The target was a bacterial ATPase: MTDTPPIGQRQRRDRLIREHEHDPYKVRSKLPEPSVCPQCGVAYQDGRWQWPGQPPENPHEELCPACRRTNDHYPAGIVRLEGGFLRAHEKEILSLARHEEGLENGEHPLHRIMAVEHEDGALVIKTTDIHLPRRIGEAVDRAYNGTLDFHYEEETYLLRVAWSREA

The starting binder was a nanobody, numbered sequentially like the target: QVQLQESGGGLVQPGGSLRLSCAASGGTISIPLMSWVRQAPGEGREWVSSINYGGSSIFYADSVKGRFTIARDNVKNTLYLLMDSLKSDDTAVYYCAKGVLFNRVERFDHWGQGTQVTVSS

The two are predicted to dock like this:
């Protein structure tokens, strides 16, 4: 018999997520090296996407997974921010999210904000990966103390982050 | 759609400095790679510099290396080019652009209006 924690008491924190088995945008075959994404300039080298140190000469062209998700409007992360405090401080909160994106993208080139939208008074930030949305949610909550929740949808490879604060 | 607007050009003496700005507005989409490109009278477009999202990858054409500095402010959605030690060869219309394979100017799909830089003795 397996011990499974009760549903509703599980907290999603800094646990590893099985991203490789369920990511529909994972590259499954070898790409020629170097390959460069013609949309964003990231290079495929040493078996991974990375920002190149030197402009590659005569690279193959291959859209990277982040640009593919962006073009398909198919996020891996959705951060929903809502409440009276959000509406009063939206610019500061979005600025914090952009700052966190800059830090994350430097080491993880495929982790990006791909859209920022408004839905029913909420601010919705969509990302190309499952790690940046967690980082954004944690940074916002650390700075402004609200209610933060995470939900990972494994079959769709999607992390949903919800944050709210009324006042 | 994303709109790009350059500013900061002007007339300057050789050895002088200018700072160009490019404001991005209109869209909500991150602009992953931004570039400066210039075009001298009667010549083709020449790639000058590129910078990625976080500023961790910065590239310069050999003709400007050591004299020009590219930077971006993702909070303000603004791209900068600080030009020092200007030479007459730097006279051109300067454009900002997105969607670039570094030094492949034919791959740019969005351009600003351009700002004129004139270096004359």
């Amino acid at each position: 018999m397996t011990d499974t924690p009760p549903i509703g008491q599980r907290q999603r924190r800094d646990r590893l997520i099985r991203e490789h088995e369920h990511d529909p945008y994972k590259v499954r075959s070898k790409l020629p090296e170097p390959s460069v994404c013609p949309q964003c300039g990231v290079a495929y080298q040493d078996g991974r996407w990375q920002w190149p140190g030197q402009p590659p000469e005569n690279p193959h062209e291959e859209l990277c997974p982040a640009c593919r998700r962006t073009n398909d409007h198919y996020p891996a992360g959705i951060v929903r921010l809502e409440g009276g405090f959000l509406r009063a401080h939206e610019k500061e909160i979005l600025s914090l999210a952009r700052h966190e994106e800059g830090l994350e993208n430097g080491e993880h080139p495929l982790h990006r904000i791909m859209a920022v939208e408004h839905e029913d008074g909420a601010l919705v930030i969509k990302t190309t990966d499952i790690h940046l949305p967690r980082r954004i949610g944690e940074a916002v909550d650390r700075a402004y103390n609200g209610t933060l929740d995470f939900h990972y949808e494994e079959e769709t490879y999607l992390l949903r982050v919800a944050w709210s604060r009324e006042a | 759609q994303v709109q790009l607007q350059e500013s900061g050009g002007g007339l300057v003496q050789p050895g002088g400095s200018l700072r160009l700005s490019c404001a991005a507005s209109g869209g909500t989409i991150s602009i992953p790679l931004m570039s400066w490109v210039r075009q001298a009278p009667g010549e083709g477009r020449e790639w000058v510099s590129s910078i990625n999202y976080g500023g961790s990858s910065i590239f310069y054409a050999d003709s400007v290396k050591g004299r020009f500095t590219i930077a971006r402010d993702n909070v303000k959605n603004t791209l900068y080019l600080l030009m020092d030690s200007l030479k007459s060869d730097d006279t051109a219309v300067y454009y900002c652009a997105k969607g670039v394979l570094f030094n492949r100017v034919e791959r740019f799909d969005h351009w600003g209006q351009g700002t004129q830089v004139t270096v004359s003795s």

All structures were model-generated, and the effects on binding were predicted from them rather than measured.

The first design carried P32D/N52L. The binder's Pro32, in CDR1, had rested on target Cys40, and its Asn52, in CDR2, on target Trp51. With these substitutions, predicted binding rose sharply, and the design became the template. The pose shifted: Leu52 lay against target Gly41, Trp51 and Pro52, binder Tyr53 reached Trp51, and binder Leu33 formed a backbone hydrogen bond with target Gln39. Asp32 made little contact. Leucine probably suited the nonpolar patch better than asparagine, though neither substitution was tried alone.

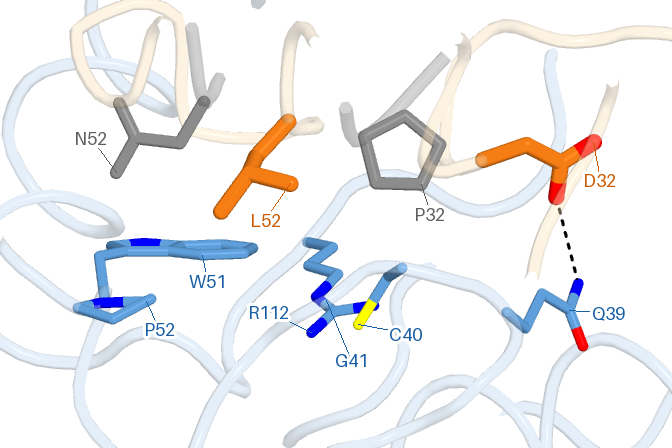
N52L and P32D near target Gln39, Cys40, Trp51 and Pro52, with old side chains gray, new ones orange and target residues blue. In every panel, a dashed line is a polar contact in that particular model; only those that persist from model to model count as bonds in the text.

Y53R/R107Q changed a CDR2 tyrosine that touched target Trp51, Asn105 and Arg112 and hydrogen-bonded to Glu101, and a CDR3 arginine paired with target Glu61. In this variant, the binder's modelled hold was about the same, so the template stayed. Arg53 formed a salt bridge with Glu101 but sat near the like-charged Arg112, while Gln107 gave up the bridge to Glu61. Gains and losses may have cancelled.

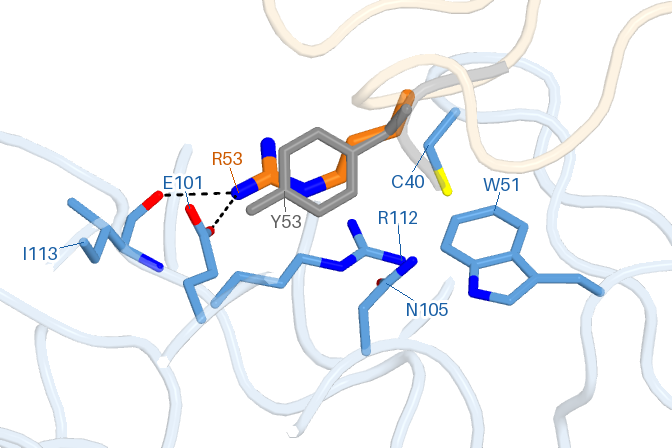
Y53R among target Trp51, Glu101, Asn105 and Arg112.

In D32Y/S57Y/F59H, Asp32 had grazed target Gln39 and Cys40. In CDR2, Ser57 had hydrogen-bonded to the backbone of target Pro52, and Phe59 had lain along target Pro52 to Pro55. Per the model, the substitutions severely impaired recognition, and they were dropped. No reliable pose emerged, so contacts could not explain the loss.

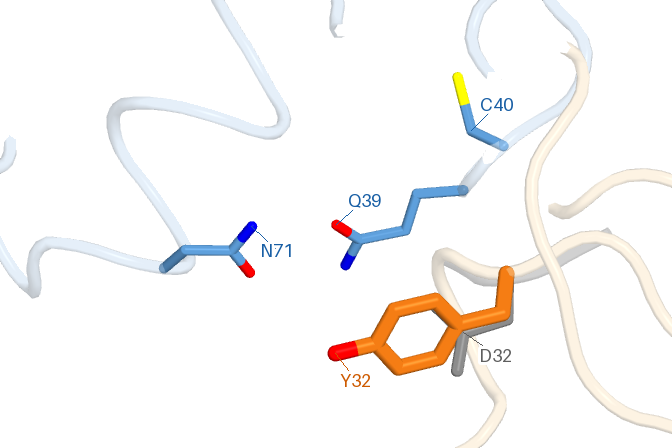
D32Y laid onto the template's pose, near target Gln39, Cys40 and Asn71.

G54N added a side chain to a CDR2 glycine that scarcely reached target Trp51 and Asn105. Predicted binding went up, and this became the template. Asn54 settled against Trp51, and neighbouring binder Tyr53 gained a backbone hydrogen bond with target Cys40, although binder Ser57 lost its bond to target Pro52. The asparagine probably filled unused space beside the tryptophan.

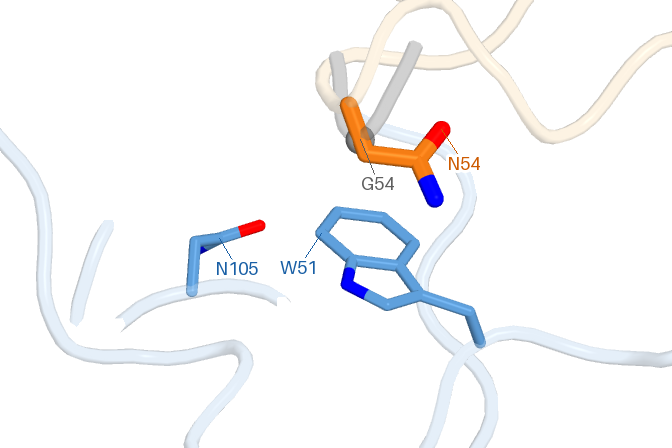
G54N beside target Trp51 and Asn105.

N54H/S57Q/L101I replaced Asn54 on target Trp51, Ser57 at the fringe of target Trp51 and Pro52, and CDR3 Leu101 on target Val36, Pro38 and Glu61. The variant's computed hold was weaker, and it was set aside. His54 no longer lay on Trp51, Gln57 remained peripheral, and Ile101 kept leucine's partners while adding target Pro59. Lost packing at position 54 was a plausible cause, but was not isolated.

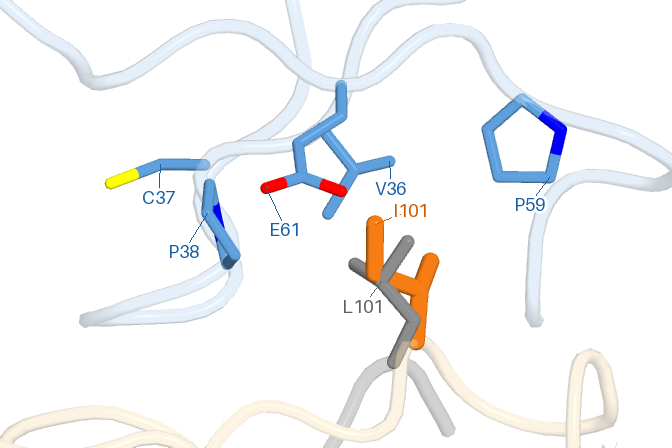
L101I near target Val36, Pro38, Pro59 and Glu61.

S57D/F102Y altered the same lightly engaged serine and CDR3 Phe102, which sat against target Val36, Pro55 and Pro56. The model indicated much poorer recognition, and the template stood. Asp57 hardly met the target, and Tyr102 retained only Pro55. A hydroxyl may have fitted this nonpolar surface badly, though the new charge at position 57 could also have been costly.

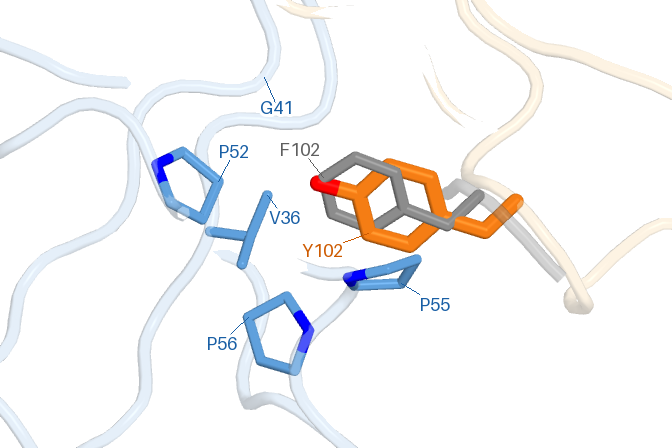
F102Y near target Val36, Pro55 and Pro56.

D32S/L33N changed CDR1, where Asp32 brushed the target and Leu33 covered target Cys40 and Gly41 while bonding to Gln39 through its backbone. Predicted binding went down, and neither substitution was kept. Ser32 stayed marginal. Asn33 added a hydrogen bond to the Gln39 backbone but lost Gly41, and binder Phe102 came off target Val36. The extra bond perhaps failed to repay the cost of taking an amide out of water.

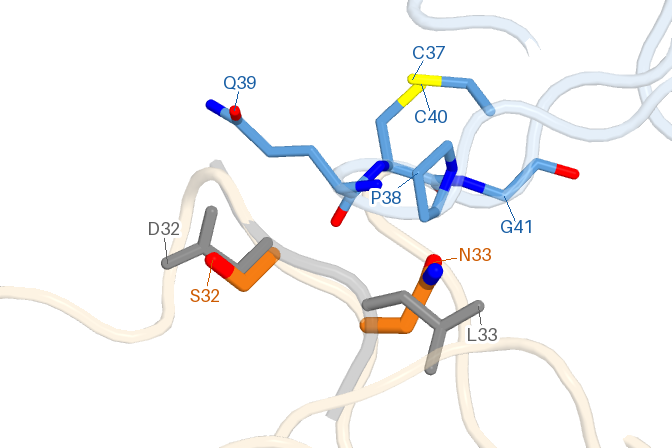
L33N and D32S beside target Cys37 to Gly41.

S57I/F59Y enlarged both Ser57, at the edge of target Trp51 and Pro52, and Phe59, along target Pro52 to Pro55. This variant's modelled hold was far weaker, leaving the template in place. Ile57 reached Trp51. Tyr59 hydrogen-bonded to the Pro52 backbone but lay against only target Gln54 and Pro55, and binder Phe102 again lost target Val36. Broad ring contact may have been worth more than the added bond.

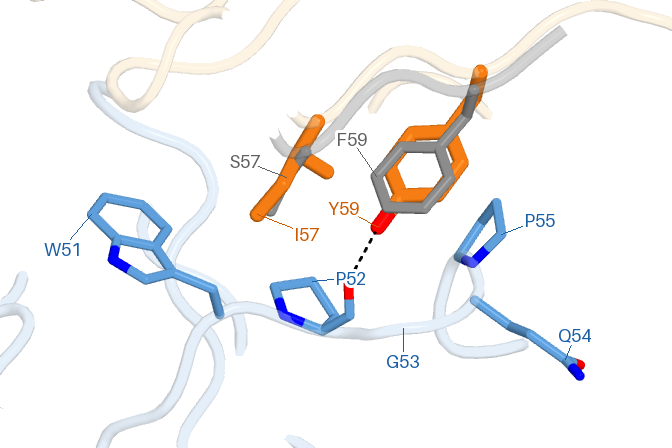
F59Y and S57I along target Trp51 to Pro55.

D32Y/F59V exchanged the aspartate skimming target Gln39 and Cys40 and the phenylalanine covering target Pro52 to Pro55. According to the model, recognition suffered heavily, and the pair was discarded. The binder could not be placed with confidence, so there were no contacts to interpret. Both designs with this problem combined Tyr32 with loss of Phe59, leaving the two effects entangled.

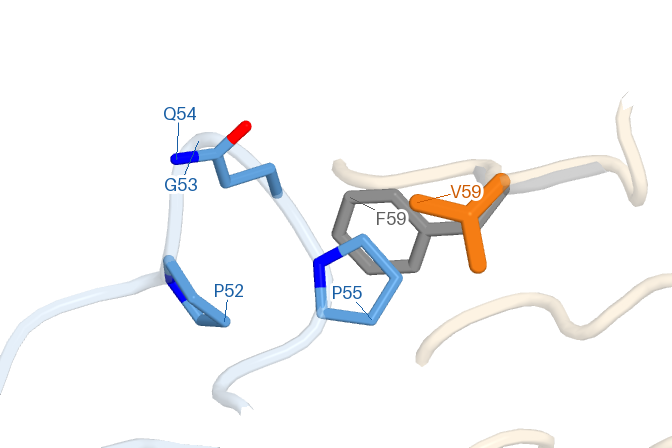
F59V laid onto the template's pose, beside target Pro52 to Pro55.

L33I/L52V/L101I swapped three leucines for beta-branched residues. Leu33 had touched target Cys40 and Gly41; Leu52, target Gly41, Trp51 and Pro52; and Leu101, target Val36, Pro38 and Glu61. Predicted binding increased, making this the template. Ile33 preserved its contacts, Val52 kept only Trp51, and Ile101 had no consistent partner. Binder Tyr53 lost its hydrogen bonds to target Cys40 and Glu101, but it and binder Asn54 both bonded to target Asn105, while binder Ile31 reached target Thr70. The smaller valine may have let CDR2 settle differently.

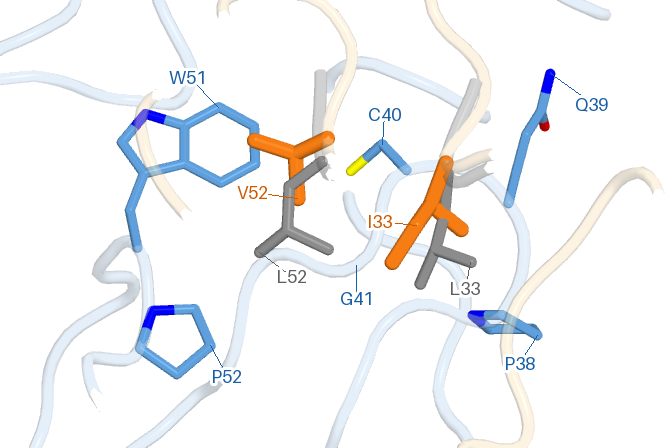
L33I and L52V near target Cys40, Gly41, Trp51 and Pro52.

I33A trimmed the isoleucine lying on target Cys40 and Gly41. The binder's expected hold was essentially unchanged, and the template kept Ile33. Ala33 maintained the Cys40 contact and the backbone bond with target Gln39, while binder Val52 took over Gly41. The backbone apparently mattered more here than side-chain bulk.

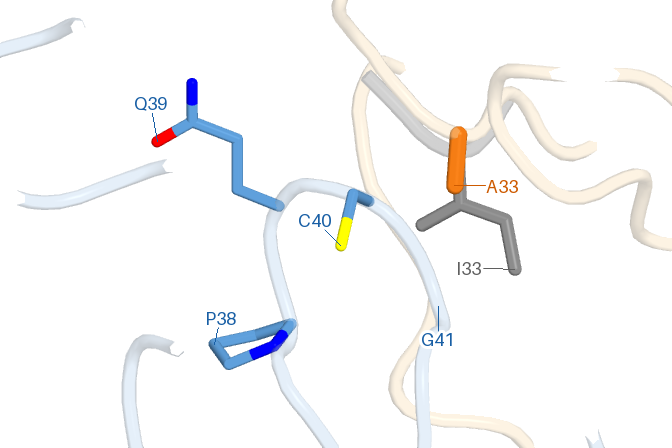
I33A beside target Pro38 to Gly41.

Y53W/F59V replaced Tyr53, which leaned on target Trp51 and Arg112 and bonded to Asn105, and Phe59, which covered target Pro52, Gln54 and Pro55. Per the model, recognition was greatly impaired, and the design was dropped. Trp53 packed broadly but lacked the hydrogen bond, and Val59 reached only Pro55. Valine was probably too small to stand in for the ring, although either substitution could have contributed.

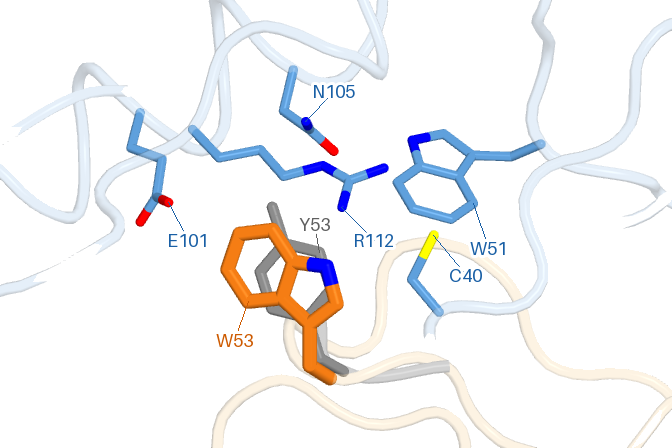
Y53W among target Trp51, Glu101, Asn105 and Arg112.

I33A/V52G shortened Ile33, on target Cys40 and Gly41, and removed the Val52 side chain from target Trp51. Predicted binding fell, so the template remained. Ala33 kept its backbone bond, but Gly52 only grazed Cys40, and binder Tyr53 and Asn54 both lost their bonds to target Asn105. Since I33A alone had been neutral, the missing valine was the likely cause.

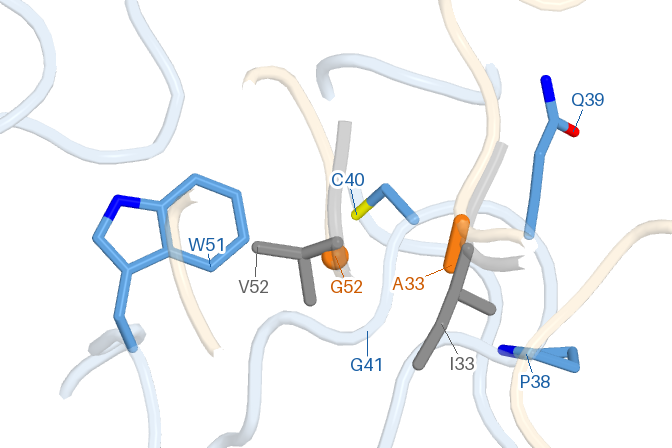
I33A and V52G near target Gln39, Cys40, Gly41 and Trp51.

V52L lengthened the valine against target Trp51. In this variant, the computed hold was weaker, and valine stayed. Leu52 added target Gly41 and Pro52, yet both hydrogen bonds to target Asn105 and the contact with target Thr70 disappeared, and binder Tyr53 returned to target Cys40 and Glu101. Leucine seemed to touch more surface at the expense of its neighbours' positions.

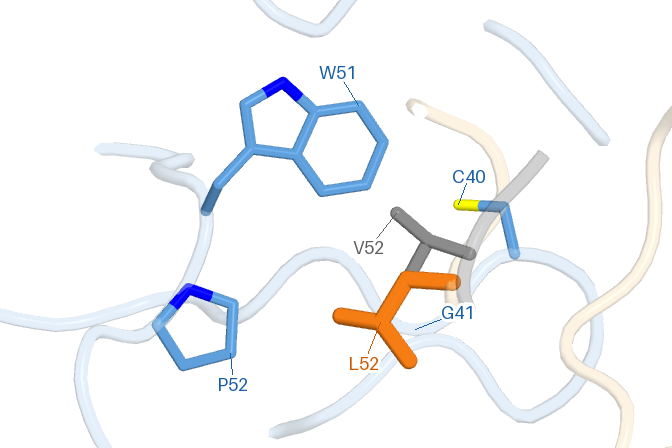
V52L beside target Gly41, Trp51 and Pro52.

S56I changed a CDR2 serine that rested on target Trp51. The model suggested that recognition remained about as it was, and the substitution was not adopted. Ile56 met the same tryptophan and nothing else changed, so the extra hydrocarbon presumably found little more to cover.

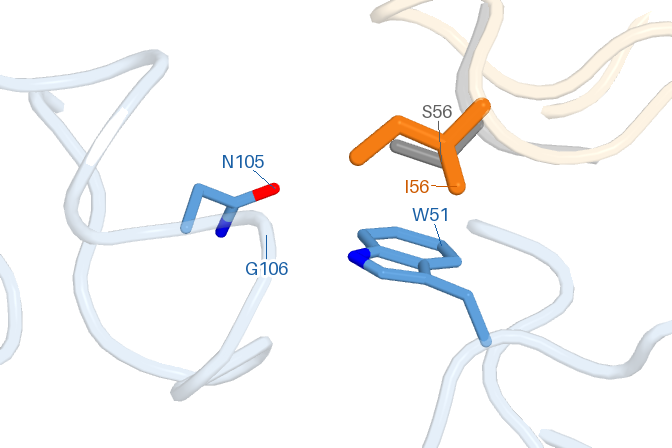
S56I near target Trp51, Asn105 and Gly106.

V52I added one carbon to the valine on target Trp51. Predicted binding declined, and the template was retained. Ile52 still lay on Trp51, and binder Tyr53 gained a hydrogen bond to target Glu101. These contacts did not explain the decline, though a tight size limit would fit the leucine result too.

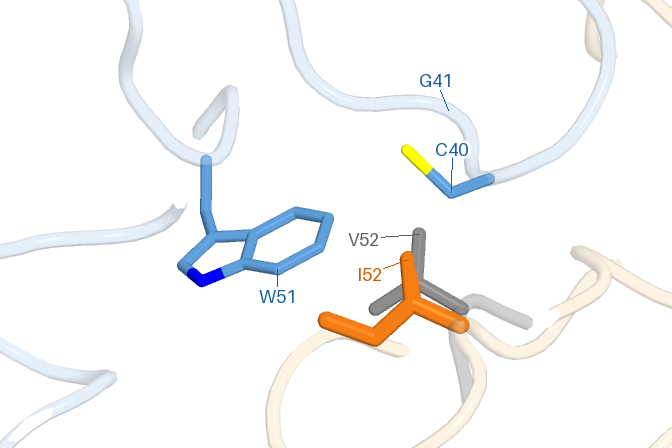
V52I beside target Cys40, Gly41 and Trp51.

I33A/I101Y replaced Ile33, on target Cys40 and Gly41, and Ile101, which had no stable contact. The variant's modelled hold was stronger, and both substitutions were kept. Tyr101 lay against target Pro38 and Glu61. As with I33A alone, Ala33 kept its backbone bond, binder Val52 covered Gly41, and binder Tyr53 regained its backbone bond with Cys40. Because that single substitution had been neutral, the gain probably came from Tyr101, whose ring could suit the face of a proline.

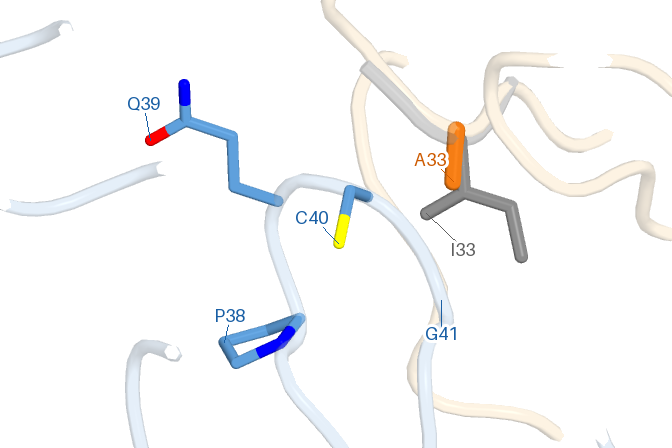
I33A near target Pro38, Gln39, Cys40 and Gly41.

That design was the best overall. It differed from the start by P32D/L33A/N52V/G54N/L101Y, had a confidently modelled interface and was predicted to bind far better.

Its sequence was: QVQLQESGGGLVQPGGSLRLSCAASGGTISIDAMSWVRQAPGEGREWVSSIVYNGSSIFYADSVKGRFTIARDNVKNTLYLLMDSLKSDDTAVYYCAKGVYFNRVERFDHWGQGTQVTVSS

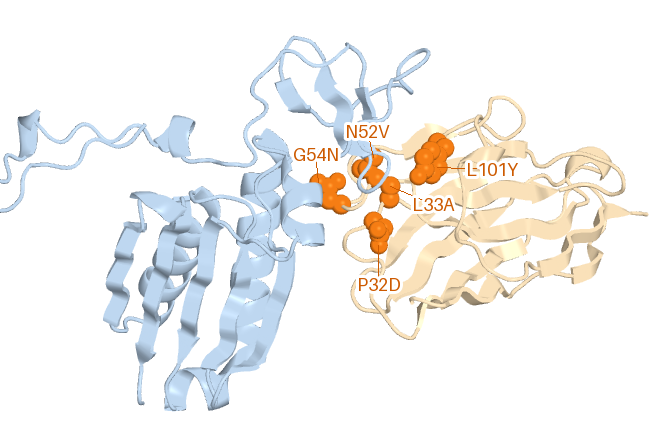
The final complex, with the target pale blue, the binder pale orange and side chains that differ from the start as orange spheres.

The predictions favored a binder that laid aromatic rings on the target's proline-rich loops: Phe59 on target Pro52, Gln54 and Pro55, Phe102 on target Pro55 and Pro56, and Tyr101 on target Pro38. Every design that replaced either phenylalanine, even with tyrosine, fared far worse, although each also carried other substitutions.

Around target Trp51, they favored a compact nonpolar residue at binder position 52, where valine outranked glycine, leucine and isoleucine. Beside it, binder Tyr53 and Asn54 combined packing on the tryptophan with hydrogen bonds to target Asn105. Binder residues 33 and 100 made backbone bonds with target Gln39 and Pro38, respectively, and either alanine or isoleucine served at 33. Binder Ser57 bonded to the backbone of target Pro52, binder Arg107 paired with target Glu61, and binder position 56 accepted serine or isoleucine.

The predictions argued against resizing the binder's Val52 or disturbing its Phe59 and Phe102 and, less certainly, against tyrosine at 32, asparagine at 33, histidine at 54 or larger residues at 57. They did not favor adding a hydrogen bond at 33 or 59 when nonpolar packing was lost with it.